What makes a better nanobody against a Nocardia acyl carrier protein

The target is an acyl carrier protein from Nocardia: MLDHLDNELDRAELRAFVADELEFSADEITDTAEFAADLGVDSLSAMELIVVLQKKYRVKLREDELPEVLSLGVLYDLIADKLRAAVR

The starting binder is this nanobody, numbered sequentially along its chain: QVQLVESGGGVVQAGGSLRLSCAASGSLSGIVIMAWYRQAPGNVRRLVAAINLNTGRTNYEDSVRGRFTISRDNAENTVSLQMNSLKPEDTAIYYCNVKQFLSGSGRLSSSWGQGTQVTVSS

Structure prediction before any mutation:
């Protein structure tokens, strides 16, 4: 089931989009780099990123679903889970 | 095409309070975030506070946390900034900002007000 669906999230595409939105290179946006602590992303930039990701992927990322620490890996897992839930 | 009108700036003694207001009009569709920035002489414009209009979530710069409160009035597309316990270092031009999805865009676009001066004297 999971392997046969065209809605699988492309990690490289997400990395490129996030890097462009935050004005970093894709090399700087590693899976584990923390947006705030490691990259200096301020809270407004993080809020804006969530808003644009919700629009891009047509998912809702509620405040109580967002961990305190954001990284590319965290975002990938959250969005991938939402996309899998929507396939039904 | 959104128009932003700030009001409420002025001169106040240290320890005093001011309330800024920002009213948005014109092309309001797609507005998702409203914010206040400030710019002191010789410095870059910096975020003060922001609010997500869909969720009500707020963000504040550390230097103003506990002293400033951003709030919204959904019926009027108006955002206010209550500024308490003002200090001379809060002296700046305060700008209202909106983030908005324009038609056909997946990215946020910024629009700015003209700014309102806040001066805090010792």
């Amino acid at each position: 089931m999971l392997d046969h669906l065209d809605n699988e999230l492309d990690r490289a595409e997400l990395r490129a989009f996030v890097a462009d939105e935050l004005e970093f290179s894709a090399d700087e946006i590693t899976d584990t780099a923390e947006f705030a602590a490691d990259l200096g992303v301020d809270s407004l930039s993080a809020m804006e990123l969530i808003v644009v990701l919700q629009k891009k992927y047509r998912v809702k990322l509620r405040e109580d679903e967002l961990p305190e620490v954001l990284s590319l890996g965290v975002l990938y897992d959250l969005i991938a889970d939402k996309l899998r839930a929507a396939v039904r | 095409q959104v128009q932003l009108v700030e009001s409420g700036g002025g001169v106040v003694q240290a320890g005093g309070s001011l309330r800024l207001s920002c009213a948005a009009s014109g092309s309001l569709s797609g507005i998702v975030i409203m914010a206040w920035y400030r710019q002191a002489p010789g410095n870059v414009r910096r975020l003060v506070a922001a609010i997500n209009l869909n969720t009500g979530r707020t963000n504040y710069e550390d230097s103003v946390r506990g002293r400033f409160t951003i709030s919204r009035d959904n019926a009027e597309n108006t955002v206010s900034l209550q500024m308490n316990s003002l200090k001379p270092e809060d002296t700046a031009i305060y700008y209202c900002n909106v983030k908005q999805f324009l038609s056909g865009s997946g990215r946020l676009s910024s629009s700015w007000g003209q700014g309102t001066q806040v001066t805090v004297s010792s």

All structures and binding outcomes here are computed predictions, not laboratory measurements.

1. Does F101R make the nanobody bind the target better? No, predicted binding is far worse. In the binder's CDR3, F101 lies against target V51, V52 and K55, and with arginine there the complex has no reliable pose. A positive charge probably sits badly beside two valines and a lysine. The starting sequence remains our working design.

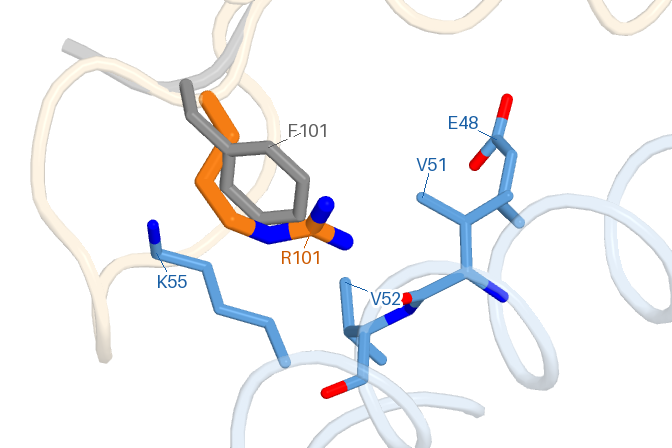
F101R laid onto the earlier pose near target E48, V51, V52 and K55, with the old side chain gray, the new one orange and target residues blue. Throughout, dashed lines are the polar contacts of just the one model drawn; the text goes by what most predictions agree on, which may be fewer bonds.

2. True or false: N59K with F101Y strengthens binding. False; modelled binding gets much weaker. The binder's N59, in CDR2, touches target S43 and M47 and hydrogen-bonds to the S43 backbone. The variant has no dependable pose. Either the new charge or a hydroxyl near the target's valines could be responsible, and we keep neither.

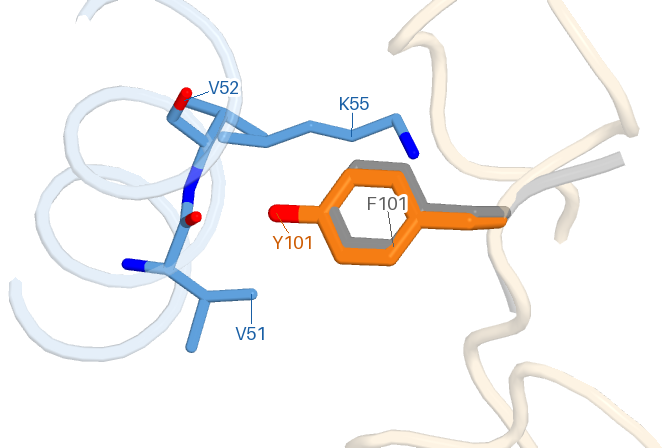
F101Y laid onto the earlier pose, with target V51, V52 and K55.

3. Does binding rise after R57Y and K99R? No, the prediction stays flat. In CDR2, tyrosine still touches target E63 but loses the salt bridge that R57 makes. Binder N52 and T55 gain hydrogen bonds to E63, perhaps compensating, while N52 leaves target M47. In CDR3, R99 preserves K99's salt bridge with target E48. The working design is unchanged.

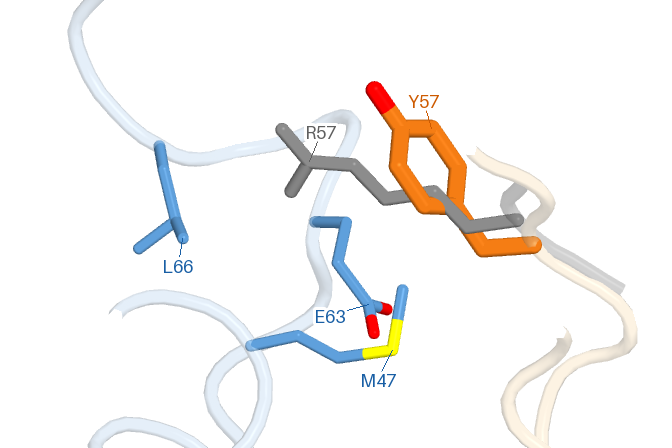
R57Y beside target M47, E63 and L66.

4. With R57Y and F101G, does the binder become less sticky? Yes, it is predicted to be less sticky, and its pose is uncertain. Since R57Y is tolerated in step 3, suspicion falls on glycine, which leaves no side chain to cover target V51, V52 and K55 and may loosen CDR3. We set the pair aside.

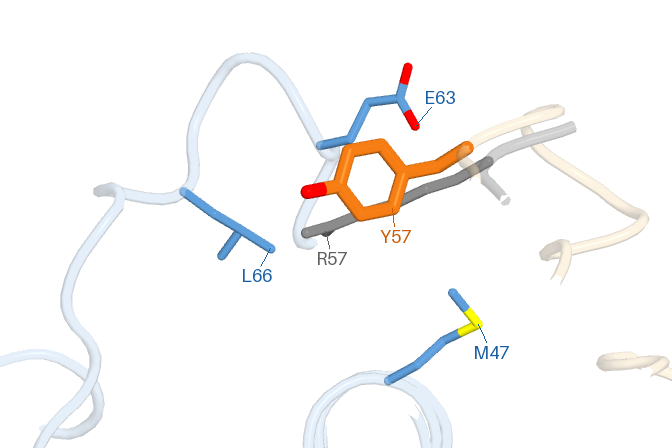
R57Y with target M47, E63 and L66.

5. Do L108P and S110D, both in CDR3, improve binding? No, computed binding is far worse, with no trustworthy pose. Binder L108 rests on target E48, V51 and V52, whereas S110 has no steady contact. Proline could both shorten that nonpolar reach and distort the loop, though the pair does not isolate it. Neither mutation stays.

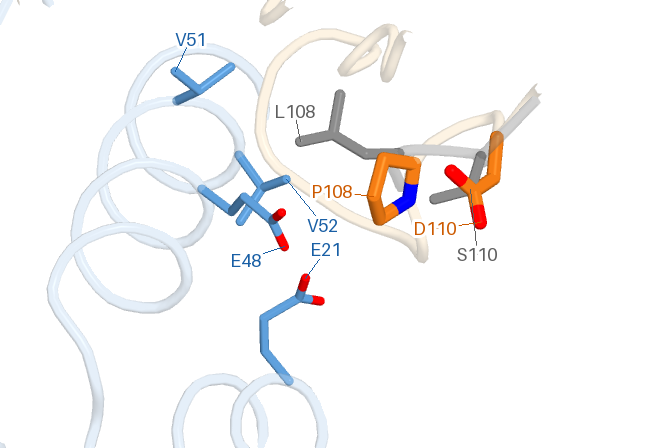
L108P and S110D laid onto the earlier pose near target E21, E48, V51 and V52.

6. True or false: V32Y with L108F strengthens binding. False; predicted binding weakens sharply, and the binder cannot be placed with confidence. Its V32, in CDR1, and L108 both meet target V51. Aromatic rings may be too bulky for these spots, but we cannot tell which matters, and both are dropped.

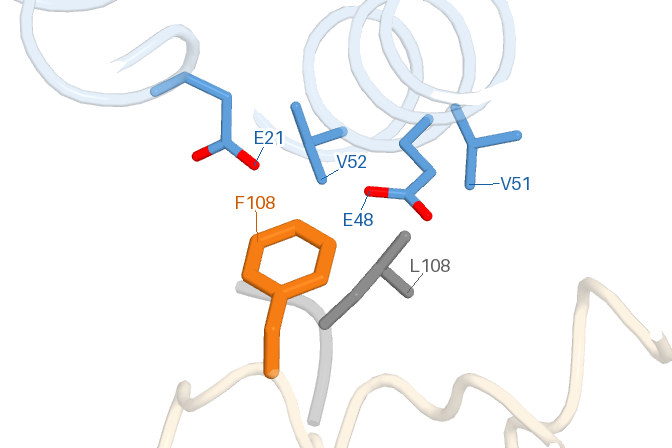
L108F laid onto the earlier pose, with target E21, E48, V51 and V52.

7. Determine whether binding rises after I33F. Yes, it rises in the model. In CDR1, I33 contacts target M47 and E48; phenylalanine keeps both and reaches L44 and V51, while binder A50 also meets target L44. The broader nonpolar cover seems to outweigh the losses: binder N52 and N59 leave target M47, and N59 gives up its backbone hydrogen bond. I33F enters the working design.

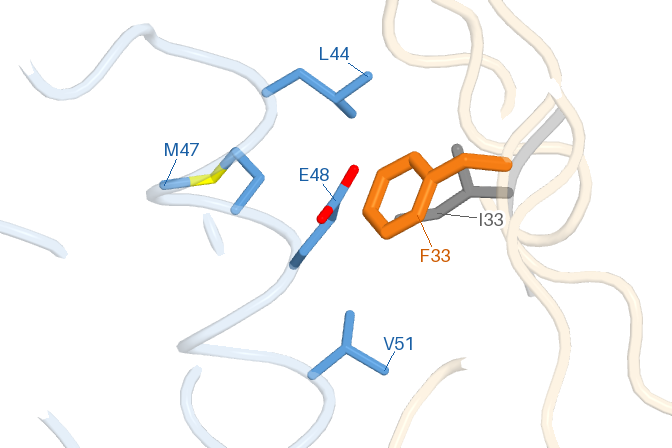
I33F among target L44, M47, E48 and V51.

8. Is the binder less sticky with F33V and G106F? Yes, far less by prediction, and no clear pose emerges. Valine is probably too short to span target L44, M47, E48 and V51 as F33 does. Meanwhile a ring replaces a flexible CDR3 glycine that only grazes target V52 and K55. Either could hurt, and we keep neither.

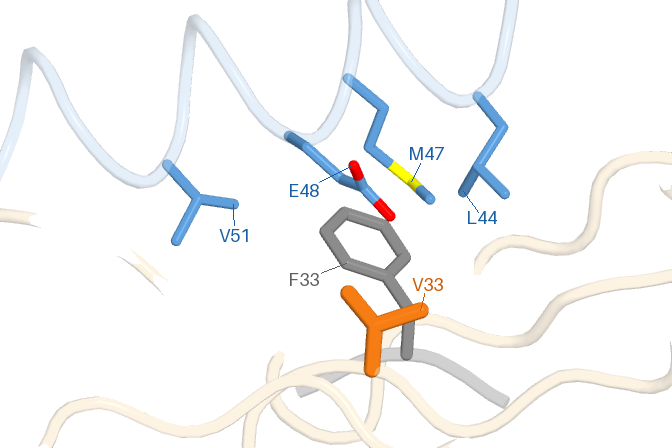
F33V with target L44, M47, E48 and V51.

9. Do F33A and A35S make the nanobody bind better? No, it is expected to bind far worse, without a settled pose. Alanine removes the ring covering the target from L44 to V51, and serine adds polarity where binder A35 brushes target L44. Both plausibly erode CDR1's nonpolar surface, so the working design stands.

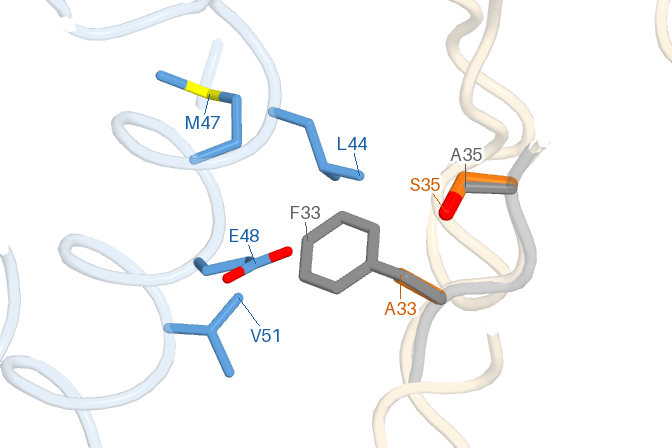
F33A and A35S laid onto the earlier pose near target L44, M47, E48 and V51.

10. True or false: N59Q with R107Y strengthens binding. False; computed binding gets weaker. Binder N59 now touches only target S43, and glutamine extends to L44, hydrogen-bonding to S43 and the L44 backbone. However, binder Y37 loses target L44. In CDR3, tyrosine lies against target F17 and E21 but forfeits R107's salt bridges to D20 and E21. Losing those charge pairs may outweigh the gains, and we decline both mutations.

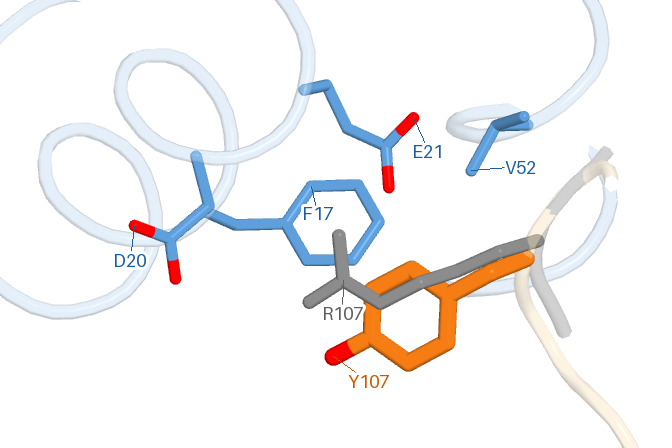
R107Y beside target F17, D20, E21 and V52.

11. Does binding rise after V32Y alone? No, the prediction falls steeply and offers no reliable pose. The binder's compact valine sits against target V51, where tyrosine probably lacks room. This mutation could by itself account for step 6, leaving L108F unjudged. We retain V32.

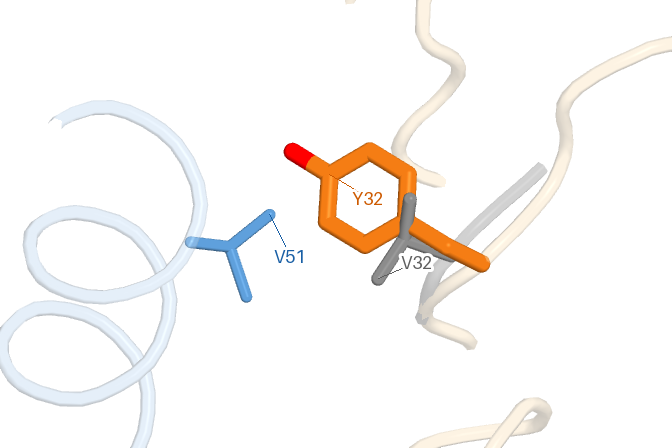
V32Y laid onto the earlier pose next to target V51.

12. With F33R and R107K, is the binder less sticky? Yes, much less in the model, and its placement is uncertain. Although target E48 is close, arginine brings charge into the largely nonpolar patch under F33. Lysine keeps R107's charge but may bridge target D20 and E21 less well. Neither is carried forward.

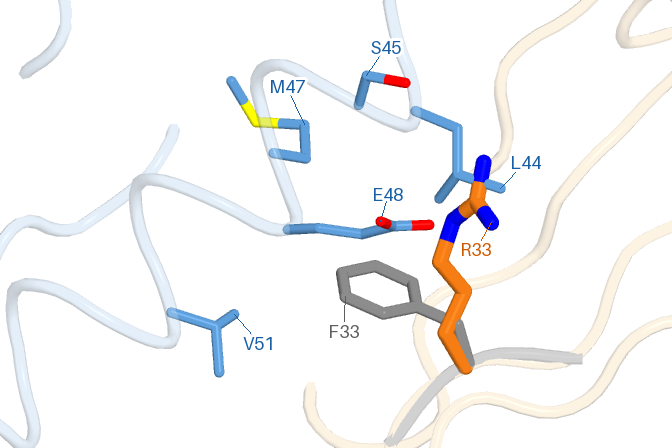
F33R laid onto the earlier pose, with target L44, S45, M47, E48 and V51.

13. Do V32T and L108A improve binding? No, predicted binding is far worse, with no convincing pose. Threonine matches valine's size but brings a hydroxyl toward target V51, and alanine removes most of the side chain that meets target E48 and V52. Both probably weaken nonpolar contact, and both are discarded.

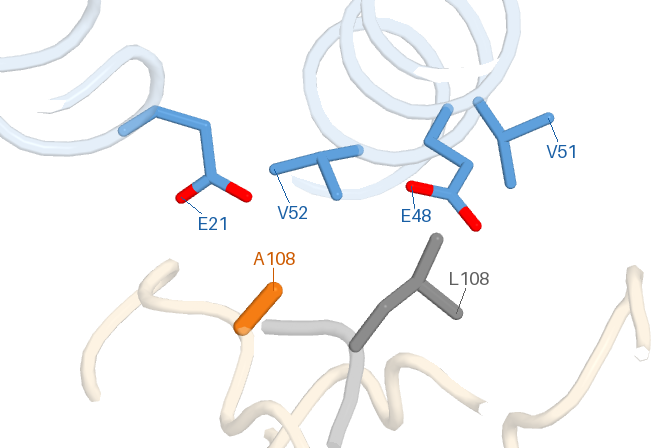
L108A near target E21, E48, V51 and V52.

14. True or false: F33L with R107I strengthens binding. False; modelled binding gets far weaker and the pose becomes unreliable. Leucine stays nonpolar, though it may fit around target M47 differently from the ring. Isoleucine cannot form R107's salt bridges with target D20 and E21, a loss shared with step 10. The causes remain entangled, and the working design holds.

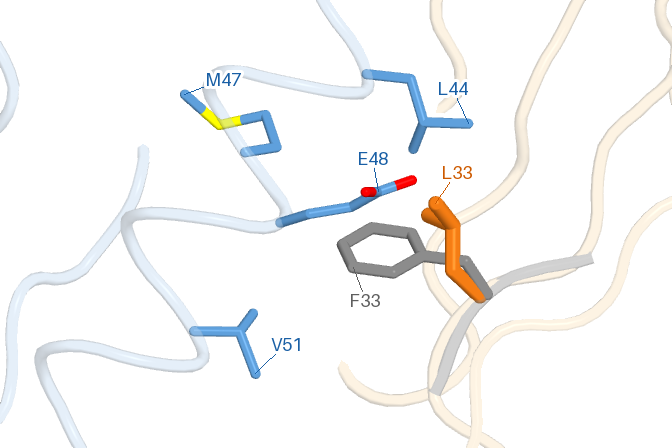
F33L laid onto the earlier pose among target L44, M47, E48 and V51.

15. Determine whether binding rises after N59L and S110D. Yes, it is predicted to rise. Where binder N59 touches only target S43, leucine reaches S43, L44 and M47, and binder K99 also gains contact with L44. Position 110 has no steady contact before or after. Leucine's fit against nonpolar neighbors is the likelier explanation, though it is not tested alone. Both join the working design.

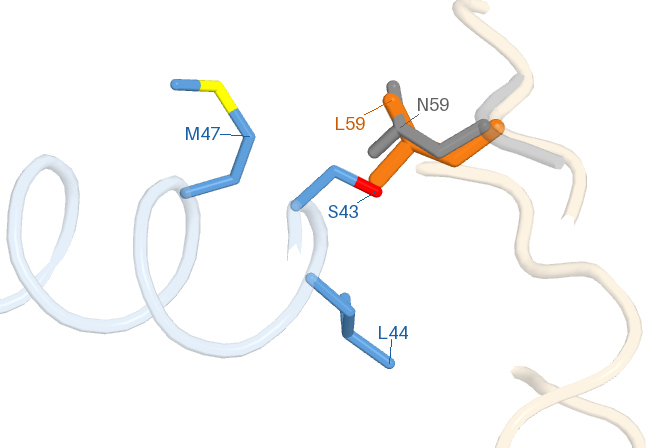
N59L beside target S43, L44 and M47.

16. Does G106E make the binder less sticky? No, it comes out about equally sticky in the prediction. Binder G106 skims target V52 and K55, and glutamate adds only a glancing approach to K56. The charges are complementary, but no salt bridge forms, so we leave the working design as it is.

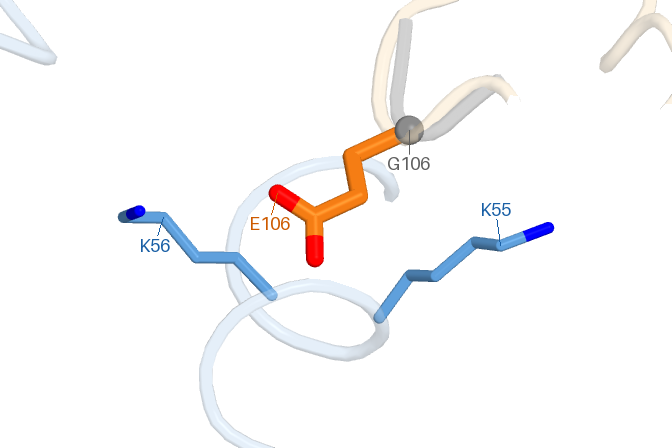
G106E near target K55 and K56.

17. Does S105R make the nanobody bind better? No, computed binding stays about the same. Serine and arginine alike make only marginal contact with target K55, so this CDR3 position seems too peripheral for the new charge to matter. We keep S105.

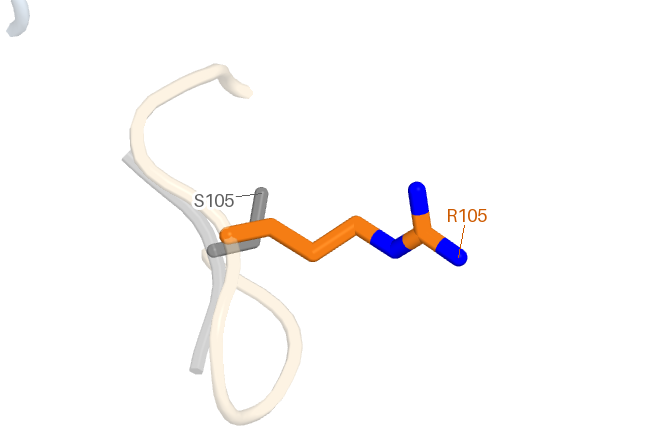
S105R, with no target residue close enough to be drawn.

18. True or false: F33I with G106E strengthens binding. True, predicted binding improves. Back at isoleucine, binder position 33 keeps target M47 and E48 but releases L44 and V51, and binder A50 also leaves L44. In exchange, binder N52 and R57 gain target M47, and L108 regains V51. E106 now sits against target K56 and forms a salt bridge. Since G106E alone changes little, the smaller residue at 33 may let the binder settle so that this bridge closes, with L59 already covering L44. F33I is not tested alone in this background, and we adopt the pair.

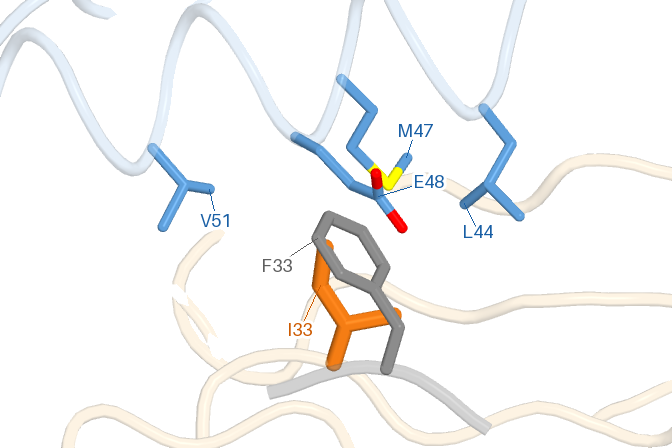
F33I among target L44, M47, E48 and V51.

The best design overall carries N59L, G106E and S110D, has a confidently modelled interface, and is predicted to bind far better than the start: QVQLVESGGGVVQAGGSLRLSCAASGSLSGIVIMAWYRQAPGNVRRLVAAINLNTGRTLYEDSVRGRFTISRDNAENTVSLQMNSLKPEDTAIYYCNVKQFLSGSERLSDSWGQGTQVTVSS

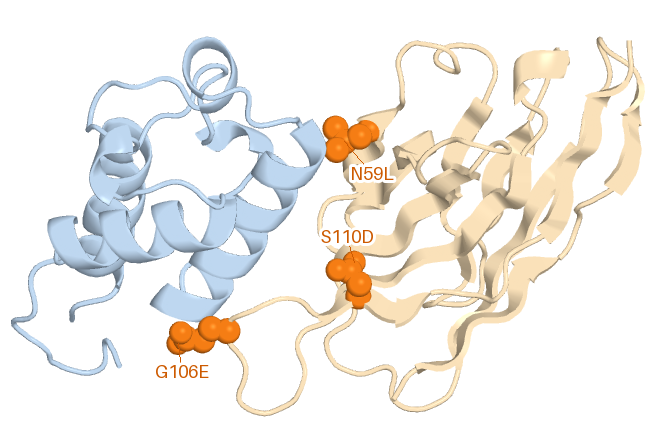
The whole final complex, with the target pale blue, the binder pale orange and side chains that differ from the start as orange spheres.

So what does this target want? The predictions favor close nonpolar cover of its helical surface at L44, M47, V51 and V52. The binder supplies this with a small V32, phenylalanine at 101, and leucines at 59, 108 and framework position 47. Position 33 favors a substantial hydrophobic residue whose best shape depends on context: phenylalanine does better at first, and isoleucine once L59 and E106 are present.

Around that center, the predictions favor complementary charges: binder K99 with target E48, binder R107 with target D20 and E21, and binder E106 with target K56. Binder R57 pairs with target E63 too, although that bridge appears replaceable.

They disfavor tyrosine at binder position 32 and arginine at 101, each costly on its own. Evidence from paired mutations also argues against shrinking 101 or 108, putting a small or charged residue at 33, and replacing R107. A charge at the rim appears to help only when it reaches a partner.